# Designing a minibinder against ribosome-binding factor A

The target is bacterial ribosome-binding factor A: MKSFRAEKLKKMTKEELSIILREKIQDPRIREKYITITDVEFSNDLKQADVYVYVHNKEEKDAVFNGLKSATKFFQEEIGKKLKLRYTPILHFKEDKTLDKGMKVIEILNKIKDEKNN

The starting binder is: SIFREEVEIVQKLIEKQIRKAKEKGYEELEASARILYKAVEIIAKNPDDTELEFLKELRKKLEEAIEEV

Predicted starting complex, target first:
């Protein structure tokens, strides 16, 4: 599977990206928005990483991802400096749809309840 | 900690729904609940005040939606 070093790198990168998101970003499309980084997946050569992002307020989703796309170089520079990486990975911000799928539990339970009342 | 206590409560609620859905053959409910359990597990790995607020809100929604059997 994955090496122990790769899993440690995932955790450190996710934590640092979360800190940058909350404390260093000035872009008003991102700043103070309710955003969760749910996972980071590195390529085998560690030169690229997919960053999965959940935007809690769906009305803000498009603006948040446009802001993330515009700020990608800033995230990359901050990660490279903080983690002292030999190669700064290219970051690809992607929508995390897993939590959305899971949240359908609420809708399904309510539908079952409504059917019983009819 | 308060965070870990909330995670445990939420995960127990989800597990109960997984068991009930499996028992009653509610395949879509079971699948969604297993995904939600995983998502909470991932969130729990990096405790955060914003994630605590999310977990409290999720717990409340689950409790309101869950029918007693």
């Amino acid at each position: 599977m994955k090496s122990f070093r790769a899993e440690k790198l995932k955790k450190m990168t996710k934590e640092e990206l979360s800190i940058i998101l909350r404390e260093k970003i000035q872009d008003p499309r991102i700043r103070e928005k309710y955003i969760t980084i749910t996972d980071v997946e590195f390529s085998n050569d560690l030169k690229q990483a997919d960053v999965y992002v959940y935007v809690h307020n769906k009305e803000e989703k498009d603006a948040v991802f446009n802001g993330l796309k515009s700020a990608t170089k800033f995230f990359q520079e901050e990660i490279g400096k903080k983690l002292k990486l030999r190669y700064t990975p290219i970051l690809h911000f992607k929508e995390d749809k897993t939590l959305d799928k899971g949240m359908k539990v609420i809708e399904i339970l309510n539908k079952i309840k409504d059917e019983k009342n009819n | 900690s308060i965070f870990r206590e909330e995670v445990e409560i939420v995960q127990k609620l989800i597990e109960k729904q997984i068991r009930k859905a499996k028992e009653k053959g509610y395949e879509e409910l079971e699948a969604s609940a297993r995904i939600l359990y995983k998502a909470v597990e991932i969130i729990a790995k990096n405790p955060d005040d914003t994630e605590l607020e999310f977990l409290k809100e999720l717990r409340k929604k689950l409790e309101e939606a869950i029918e007693e059997v």

Every structure here is modelled, and every effect on binding is a prediction rather than a measurement.

## The loop after the second helix

Does p.Asn46Tyr, in the binder's loop, bring about stronger binding than the starting design has? No, predicted binding stays about the same. Asn46 rests against the target's Lys14, whereas the longer tyrosine lies on target Lys11 and hydrogen-bonds to Glu7. The exchange appears to be an even one, and the starting design remains the parent, the best design so far, on which the next step builds.

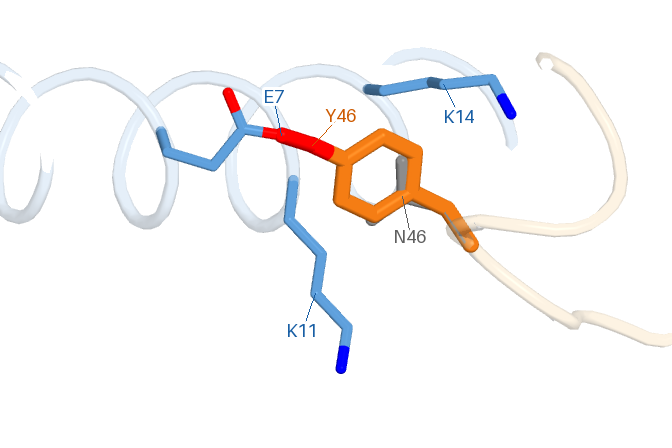
The p.Asn46Tyr site with the old binder laid onto the new pose, showing the old side chain in gray, the new one in orange, and target Glu7, Lys11 and Lys14 in blue. These views use one predicted model apiece and draw its polar contacts as dashes; only those that persist from model to model count as bonds in the text.

## The helical face

Consider p.Ile35Phe in the binder's second helix, together with p.Glu57Phe in its third. Do they raise, lower or preserve binding? They raise it, the prediction says. Ile35 touches target Thr98, Lys101 and Gly102, while Phe35 concentrates on Lys101, whose long hydrocarbon stem suits a flat ring. Glu57 has no stable partner, and Phe57 only grazes target Tyr34, His56 and Met103.

Binder Lys38 and Ala39 also gain contact with target Thr98, and binder Ile43 with target Thr38, although binder Leu62 leaves target Ile106. Neither mutation can take the credit alone, and both pass into the new parent.

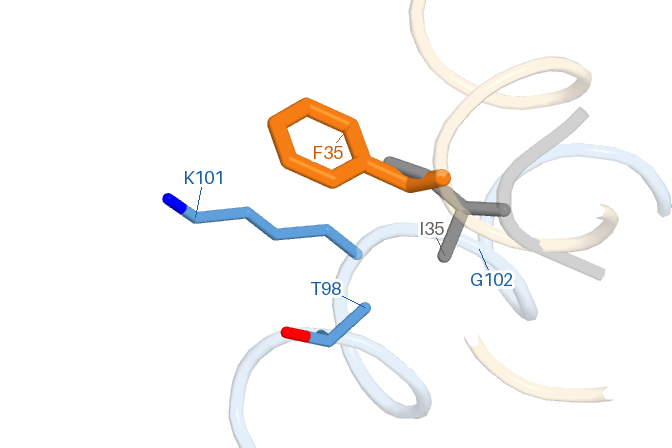
The p.Ile35Phe site beside target Thr98, Lys101 and Gly102.

How does binding shift, if at all, with p.Ala33Ile in the second helix? It is predicted to shift far downward. Ala33 just brushes the target's Val105, and with isoleucine there the complex has no reliable modelled arrangement. A bulky, branched side chain may crowd the interface or the binder's own helices. The parent keeps alanine.

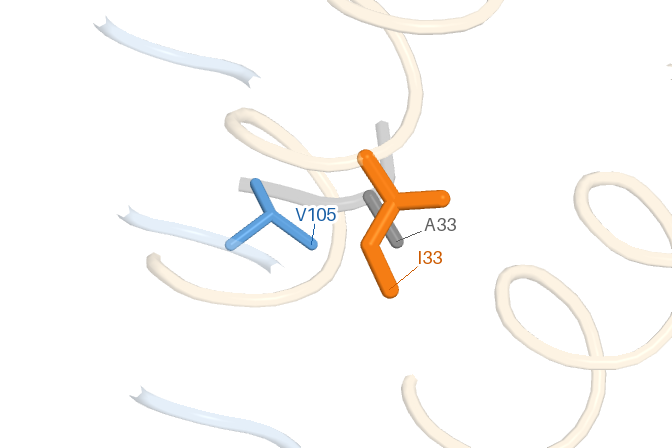
The p.Ala33Ile site near target Val105.

Does p.Phe35Val compromise binding? Yes, predicted binding weakens. Valine touches target Thr98, Lys101 and Gly102, as the original isoleucine does, and binder Leu62 returns to target Ile106. However, binder Lys38 and Ala39 lose target Thr98, and binder Ile43 loses target Thr38. This reversal suggests that the ring helps seat the rest of the second helix, and Phe35 stays.

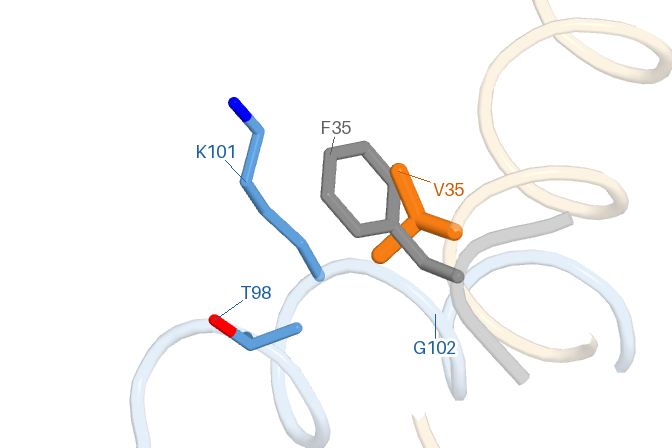
The p.Phe35Val site with target Thr98, Lys101 and Gly102.

Does p.Lys38Tyr, further along that helix, raise, lower or preserve binding? It roughly preserves it in the model. Lysine and tyrosine both lean on target Thr98, so this contact seems to need no positive charge. Binder Glu68 loses its salt bridge to target Lys113, at little apparent cost. The parent is unchanged.

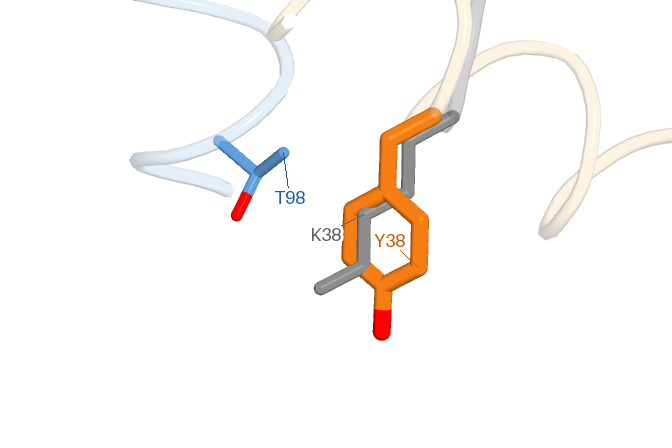
The p.Lys38Tyr site next to target Thr98.

Do p.Phe35Leu and p.Lys38Val together give stronger binding than the parent's? No, binding is expected to weaken greatly. In the parent, Phe35 covers target Lys101 and Lys38 reaches target Thr98, but the variant cannot be placed on the target with confidence. Shrinking side chains one helical turn apart may remove too much surface, though the blame cannot be divided. Neither mutation is kept.

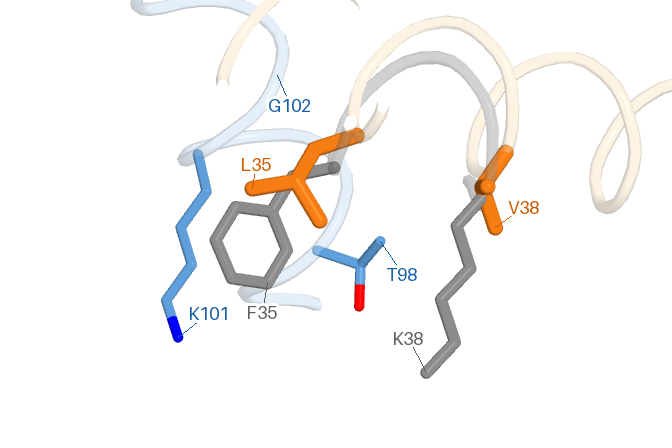
The p.Phe35Leu and p.Lys38Val sites with target Thr98, Lys101 and Gly102.

Now take p.Phe35Trp with p.Leu36Ile. Does this pair raise, lower or preserve binding? It lowers predicted binding sharply, leaving no dependable pose. The parent's Phe35 lies on target Lys101, and its Leu36 on target Gly102, where the lack of a side chain lets the helices approach closely. A larger ring or a branch nearer the backbone could each upset that fit, and both are discarded.

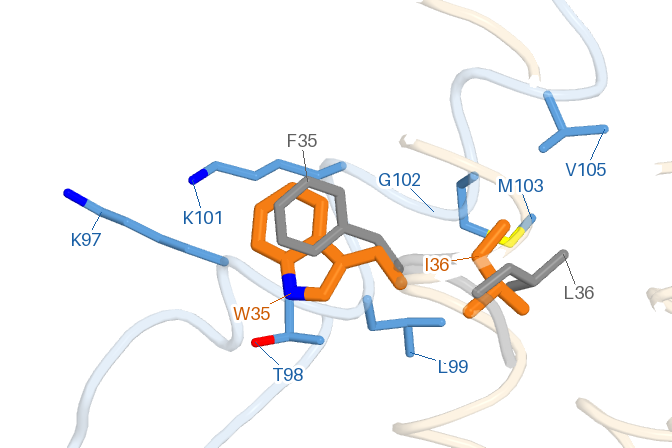
The p.Phe35Trp and p.Leu36Ile variant laid onto the parent's pose, near target Thr98, Lys101, Gly102 and Val105.

What happens to binding with p.Ala39Asn, also in the second helix? The model shifts it far downward. Ala39 nestles against target Thr98 and Leu99. Asparagine keeps the Leu99 contact and hydrogen-bonds to the Thr98 backbone, but binder Lys38, Ile43 and Glu68 lose their respective contacts with target Thr98, Thr38 and Lys113. The space probably suits only a small side chain, so alanine remains.

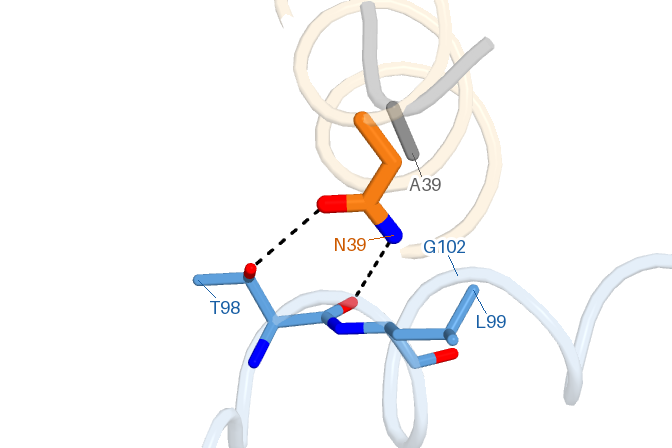
The p.Ala39Asn site with target Thr98, Leu99 and Gly102.

Does combining p.Leu36Phe with p.Ala65Leu in the third helix compromise binding? Yes, severely, according to the prediction. In the parent, Leu36 meets target Gly102 and Ala65 meets target Leu109, while the variant finds no trustworthy placement. Both mutations add bulk against the same target helix, and either might push it away. The parent stands.

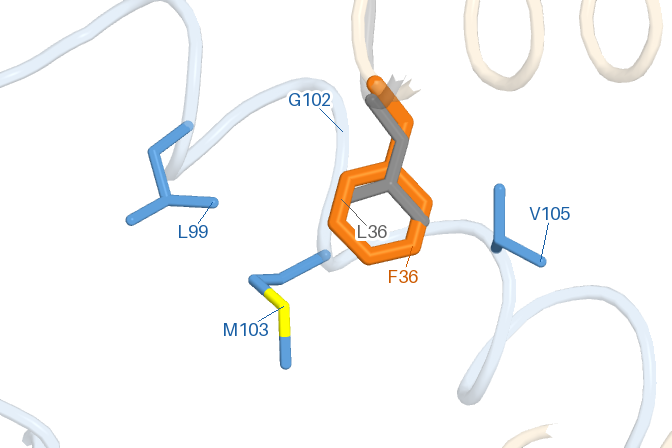
The p.Leu36Phe site in the variant laid onto the parent's pose, with target Leu99, Gly102, Met103 and Val105.

## The third helix and its surroundings

Does p.Glu51Ser, near the start of the binder's third helix, raise, lower or preserve binding? It raises predicted binding by a wide margin. Glu51 forms a salt bridge with target Lys14. The shorter serine hydrogen-bonds to that lysine instead, and binder Asp48 takes over the salt bridge. Binder Leu62 regains target Ile106, while binder Glu68 lets go of target Lys113.

A small hydroxyl side chain plausibly leaves room for Lys14 to engage loop and helix together. Ser51 joins Phe35 and Phe57 in the new parent.

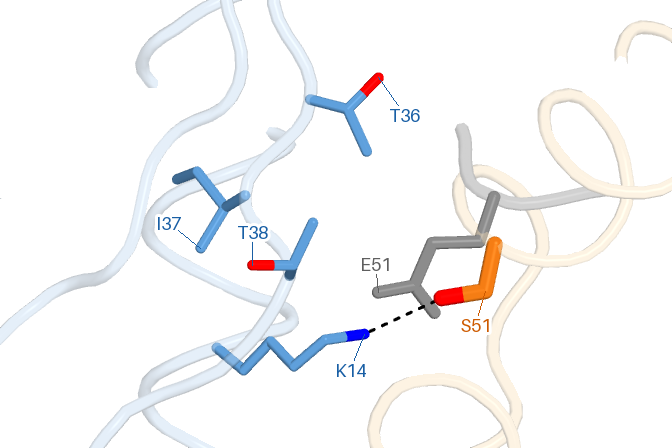
The p.Glu51Ser site with target Lys14, Thr36, Ile37 and Thr38.

Does p.Ala65Asn, at the other end of this helix, strengthen binding over the parent? No, computed binding is much weaker. Asparagine still touches target Leu109, but binder Glu64 loses its backbone hydrogen bond to target Lys113, and binder Asn46 and Ser51 leave target Lys14. Binder Asp48 gains a hydrogen bond to target Ser18, and binder Asp49 a salt bridge to target Arg22. Such distant changes suggest that the larger side chain shifts the whole binder. Ala65 is retained.

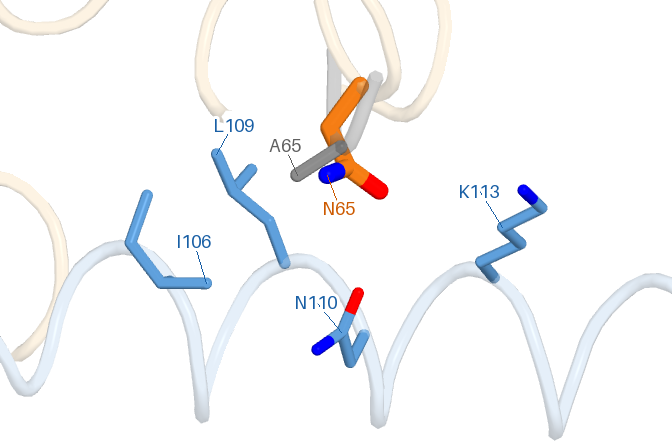
The p.Ala65Asn site among target Ile106, Leu109, Asn110 and Lys113.

## The second helix and its flanking loops

Consider p.Ala39Met. Does it raise, lower or preserve binding? It lowers it substantially in the model. Methionine touches target Thr98 and Leu99, just as alanine does, yet binder Lys38 loses Thr98 and binder Asn46 loses target Lys14. Since polar asparagine and nonpolar methionine both fare poorly here, size is the likelier problem. The parent keeps Ala39.

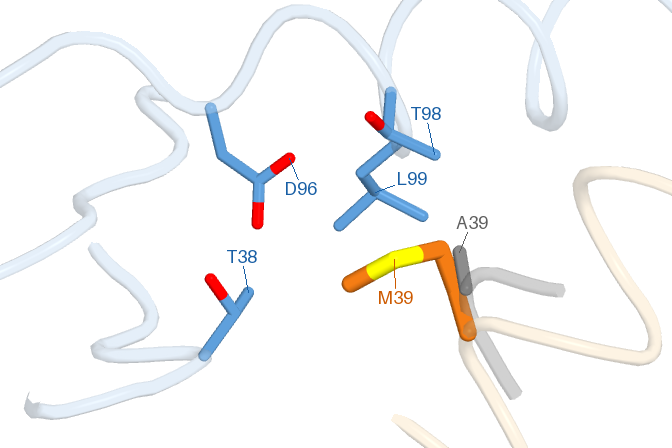
The p.Ala39Met site with target Thr38, Asp96, Thr98 and Leu99.

How does binding respond to p.Tyr26Thr, in the loop before the second helix? It is predicted to stay about where it is. Tyr26 rests on target Ile112, while the smaller threonine makes no lasting contact with the target. That peripheral contact seems to contribute little, but removing it brings no gain, so Tyr26 stays.

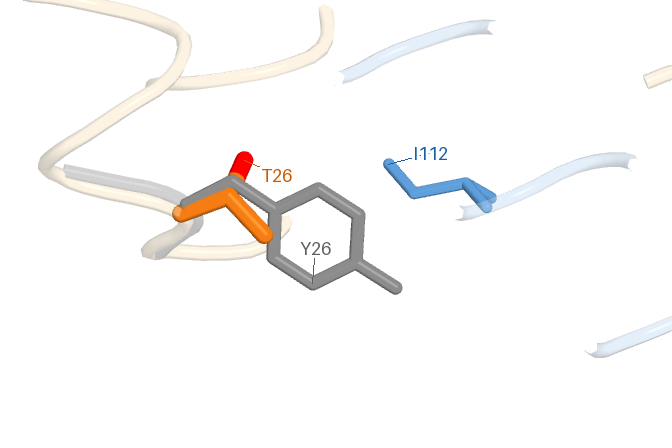
The p.Tyr26Thr site near target Ile112.

Does p.Phe35Leu, paired with p.Glu67Tyr in the binder's tail, compromise binding? Yes, modelled binding falls. Leucine keeps target Lys101 and adds Thr98, but binder Lys38 and Ala39 lose Thr98, echoing the valine step, and binder Ser32 loses target Lys104. Tyr67 gives up glutamate's salt bridge to target Lys116 and only skims Lys113. A new hydrogen bond from binder Asp48 to target Ser18 evidently does not compensate. Either mutation could be responsible, and neither is carried forward.

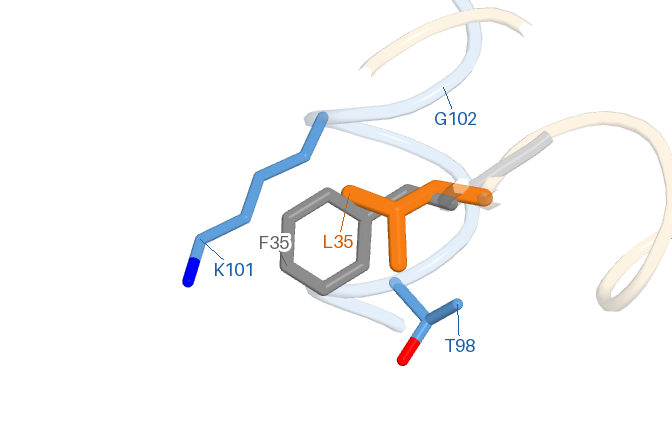
The p.Phe35Leu site beside target Thr98, Lys101 and Gly102.

Does p.Asp48Val, in the loop after the second helix, raise, lower or preserve binding? It lowers the expected binding steeply. Valine lies against target Lys14 and Ser18 but cannot replace aspartate's salt bridge to Lys14, and binder Ser51 loses its hydrogen bond to that lysine too. Binder Asp49 pairs with target Arg22, yet the polar network around Lys14 appears to be worth more. Asp48 remains.

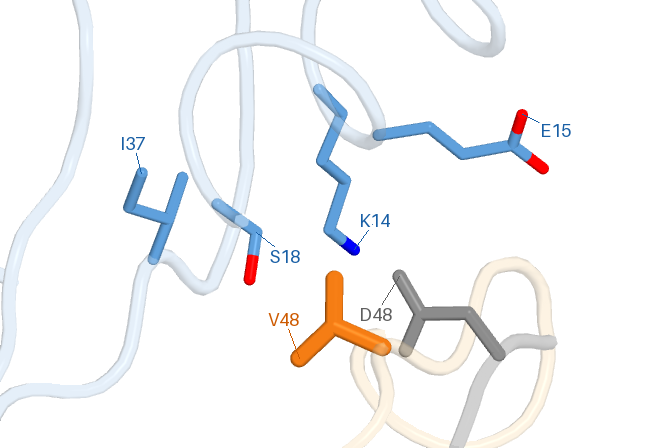
The p.Asp48Val site with target Lys14, Glu15, Ser18 and Ile37.

Does p.Leu36Asn bring about stronger binding than the parent's? No, predicted binding weakens drastically, and no convincing complex emerges. Leu36 fits against target Gly102 and Val105, a nonpolar patch that offers an amide little reward for shedding its water. The earlier pairs containing isoleucine or phenylalanine here also lose their pose, so shape may matter as well as hydrophobicity. Leucine is kept.

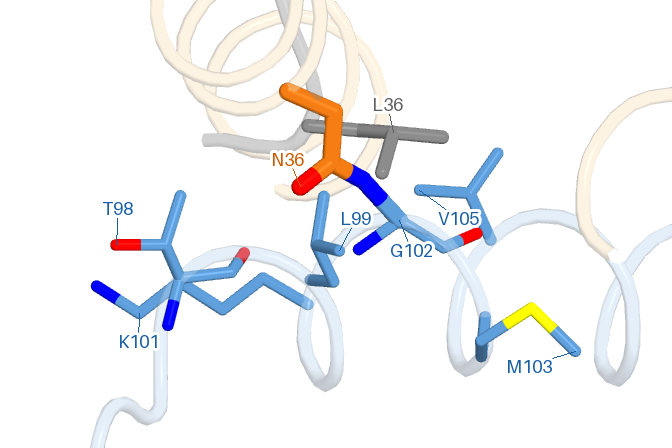
The p.Leu36Asn site with target Leu99, Gly102, Met103 and Val105.

## The binder's C-terminal end

Consider p.Ala65Asn again, now with p.Glu68Tyr in the tail. Does the pair raise, lower or preserve binding? It lowers predicted binding, though less than p.Ala65Asn alone does. Asn65 keeps target Leu109 and hydrogen-bonds to Asn110. Where Glu68 has no regular partner, Tyr68 lies on target Lys113 and makes a backbone hydrogen bond with Lys116.

Binder Phe54 gains target Met103, but binder Phe57 loses target His56, and binder Glu64 again loses its bond to target Lys113. The tyrosine may offset part of the asparagine's cost, but the parent stays ahead.

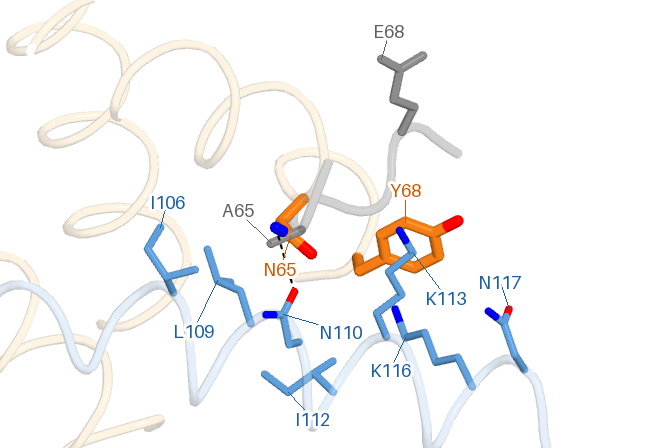
The p.Ala65Asn and p.Glu68Tyr sites with target Leu109, Asn110, Lys113 and Lys116.

## What the target asks of a binder

The best design carries p.Ile35Phe, p.Glu51Ser and p.Glu57Phe. It is predicted to bind far better than the starting design, with a confidently modelled interface.

Its sequence is: SIFREEVEIVQKLIEKQIRKAKEKGYEELEASARFLYKAVEIIAKNPDDTSLEFLKFLRKKLEEAIEEV

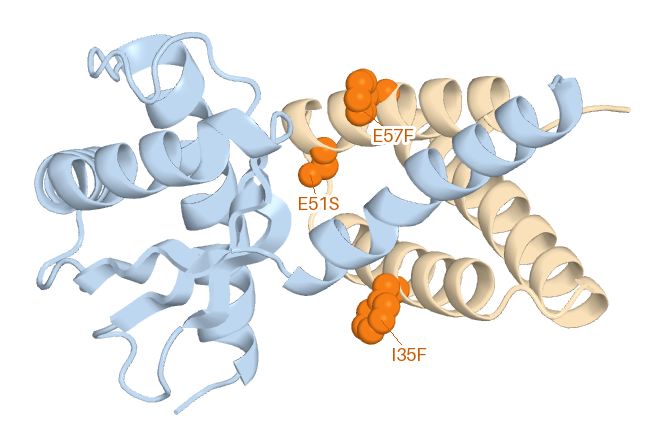
The whole final complex, with the target in pale blue, the binder in pale orange and the side chains that differ from the start as orange spheres.

The predictions favor a close, largely nonpolar fit along the target helix from Thr98 to Lys113. On the binder, that means phenylalanine at 35 over target Lys101, leucine at 36 against target Gly102 and Val105, and small alanines at 33, 39 and 65. Binder Leu29, Leu58 and Leu62 extend this surface, while Phe54 and Phe57 lie near target His56, though their individual contributions are not isolated.

Around target Lys14, the predictions favor polar partners: a negative charge at binder position 48 and a short hydroxyl side chain at 51. Binder positions 26, 38 and 46 tolerate the substitutions tried singly there.

They disfavor enlarging those alanines, trading Phe35 for a smaller aliphatic residue, making position 36 polar, and removing the charge at 48. An added hydrogen bond is not enough when the side chain that brings it disturbs the fit elsewhere.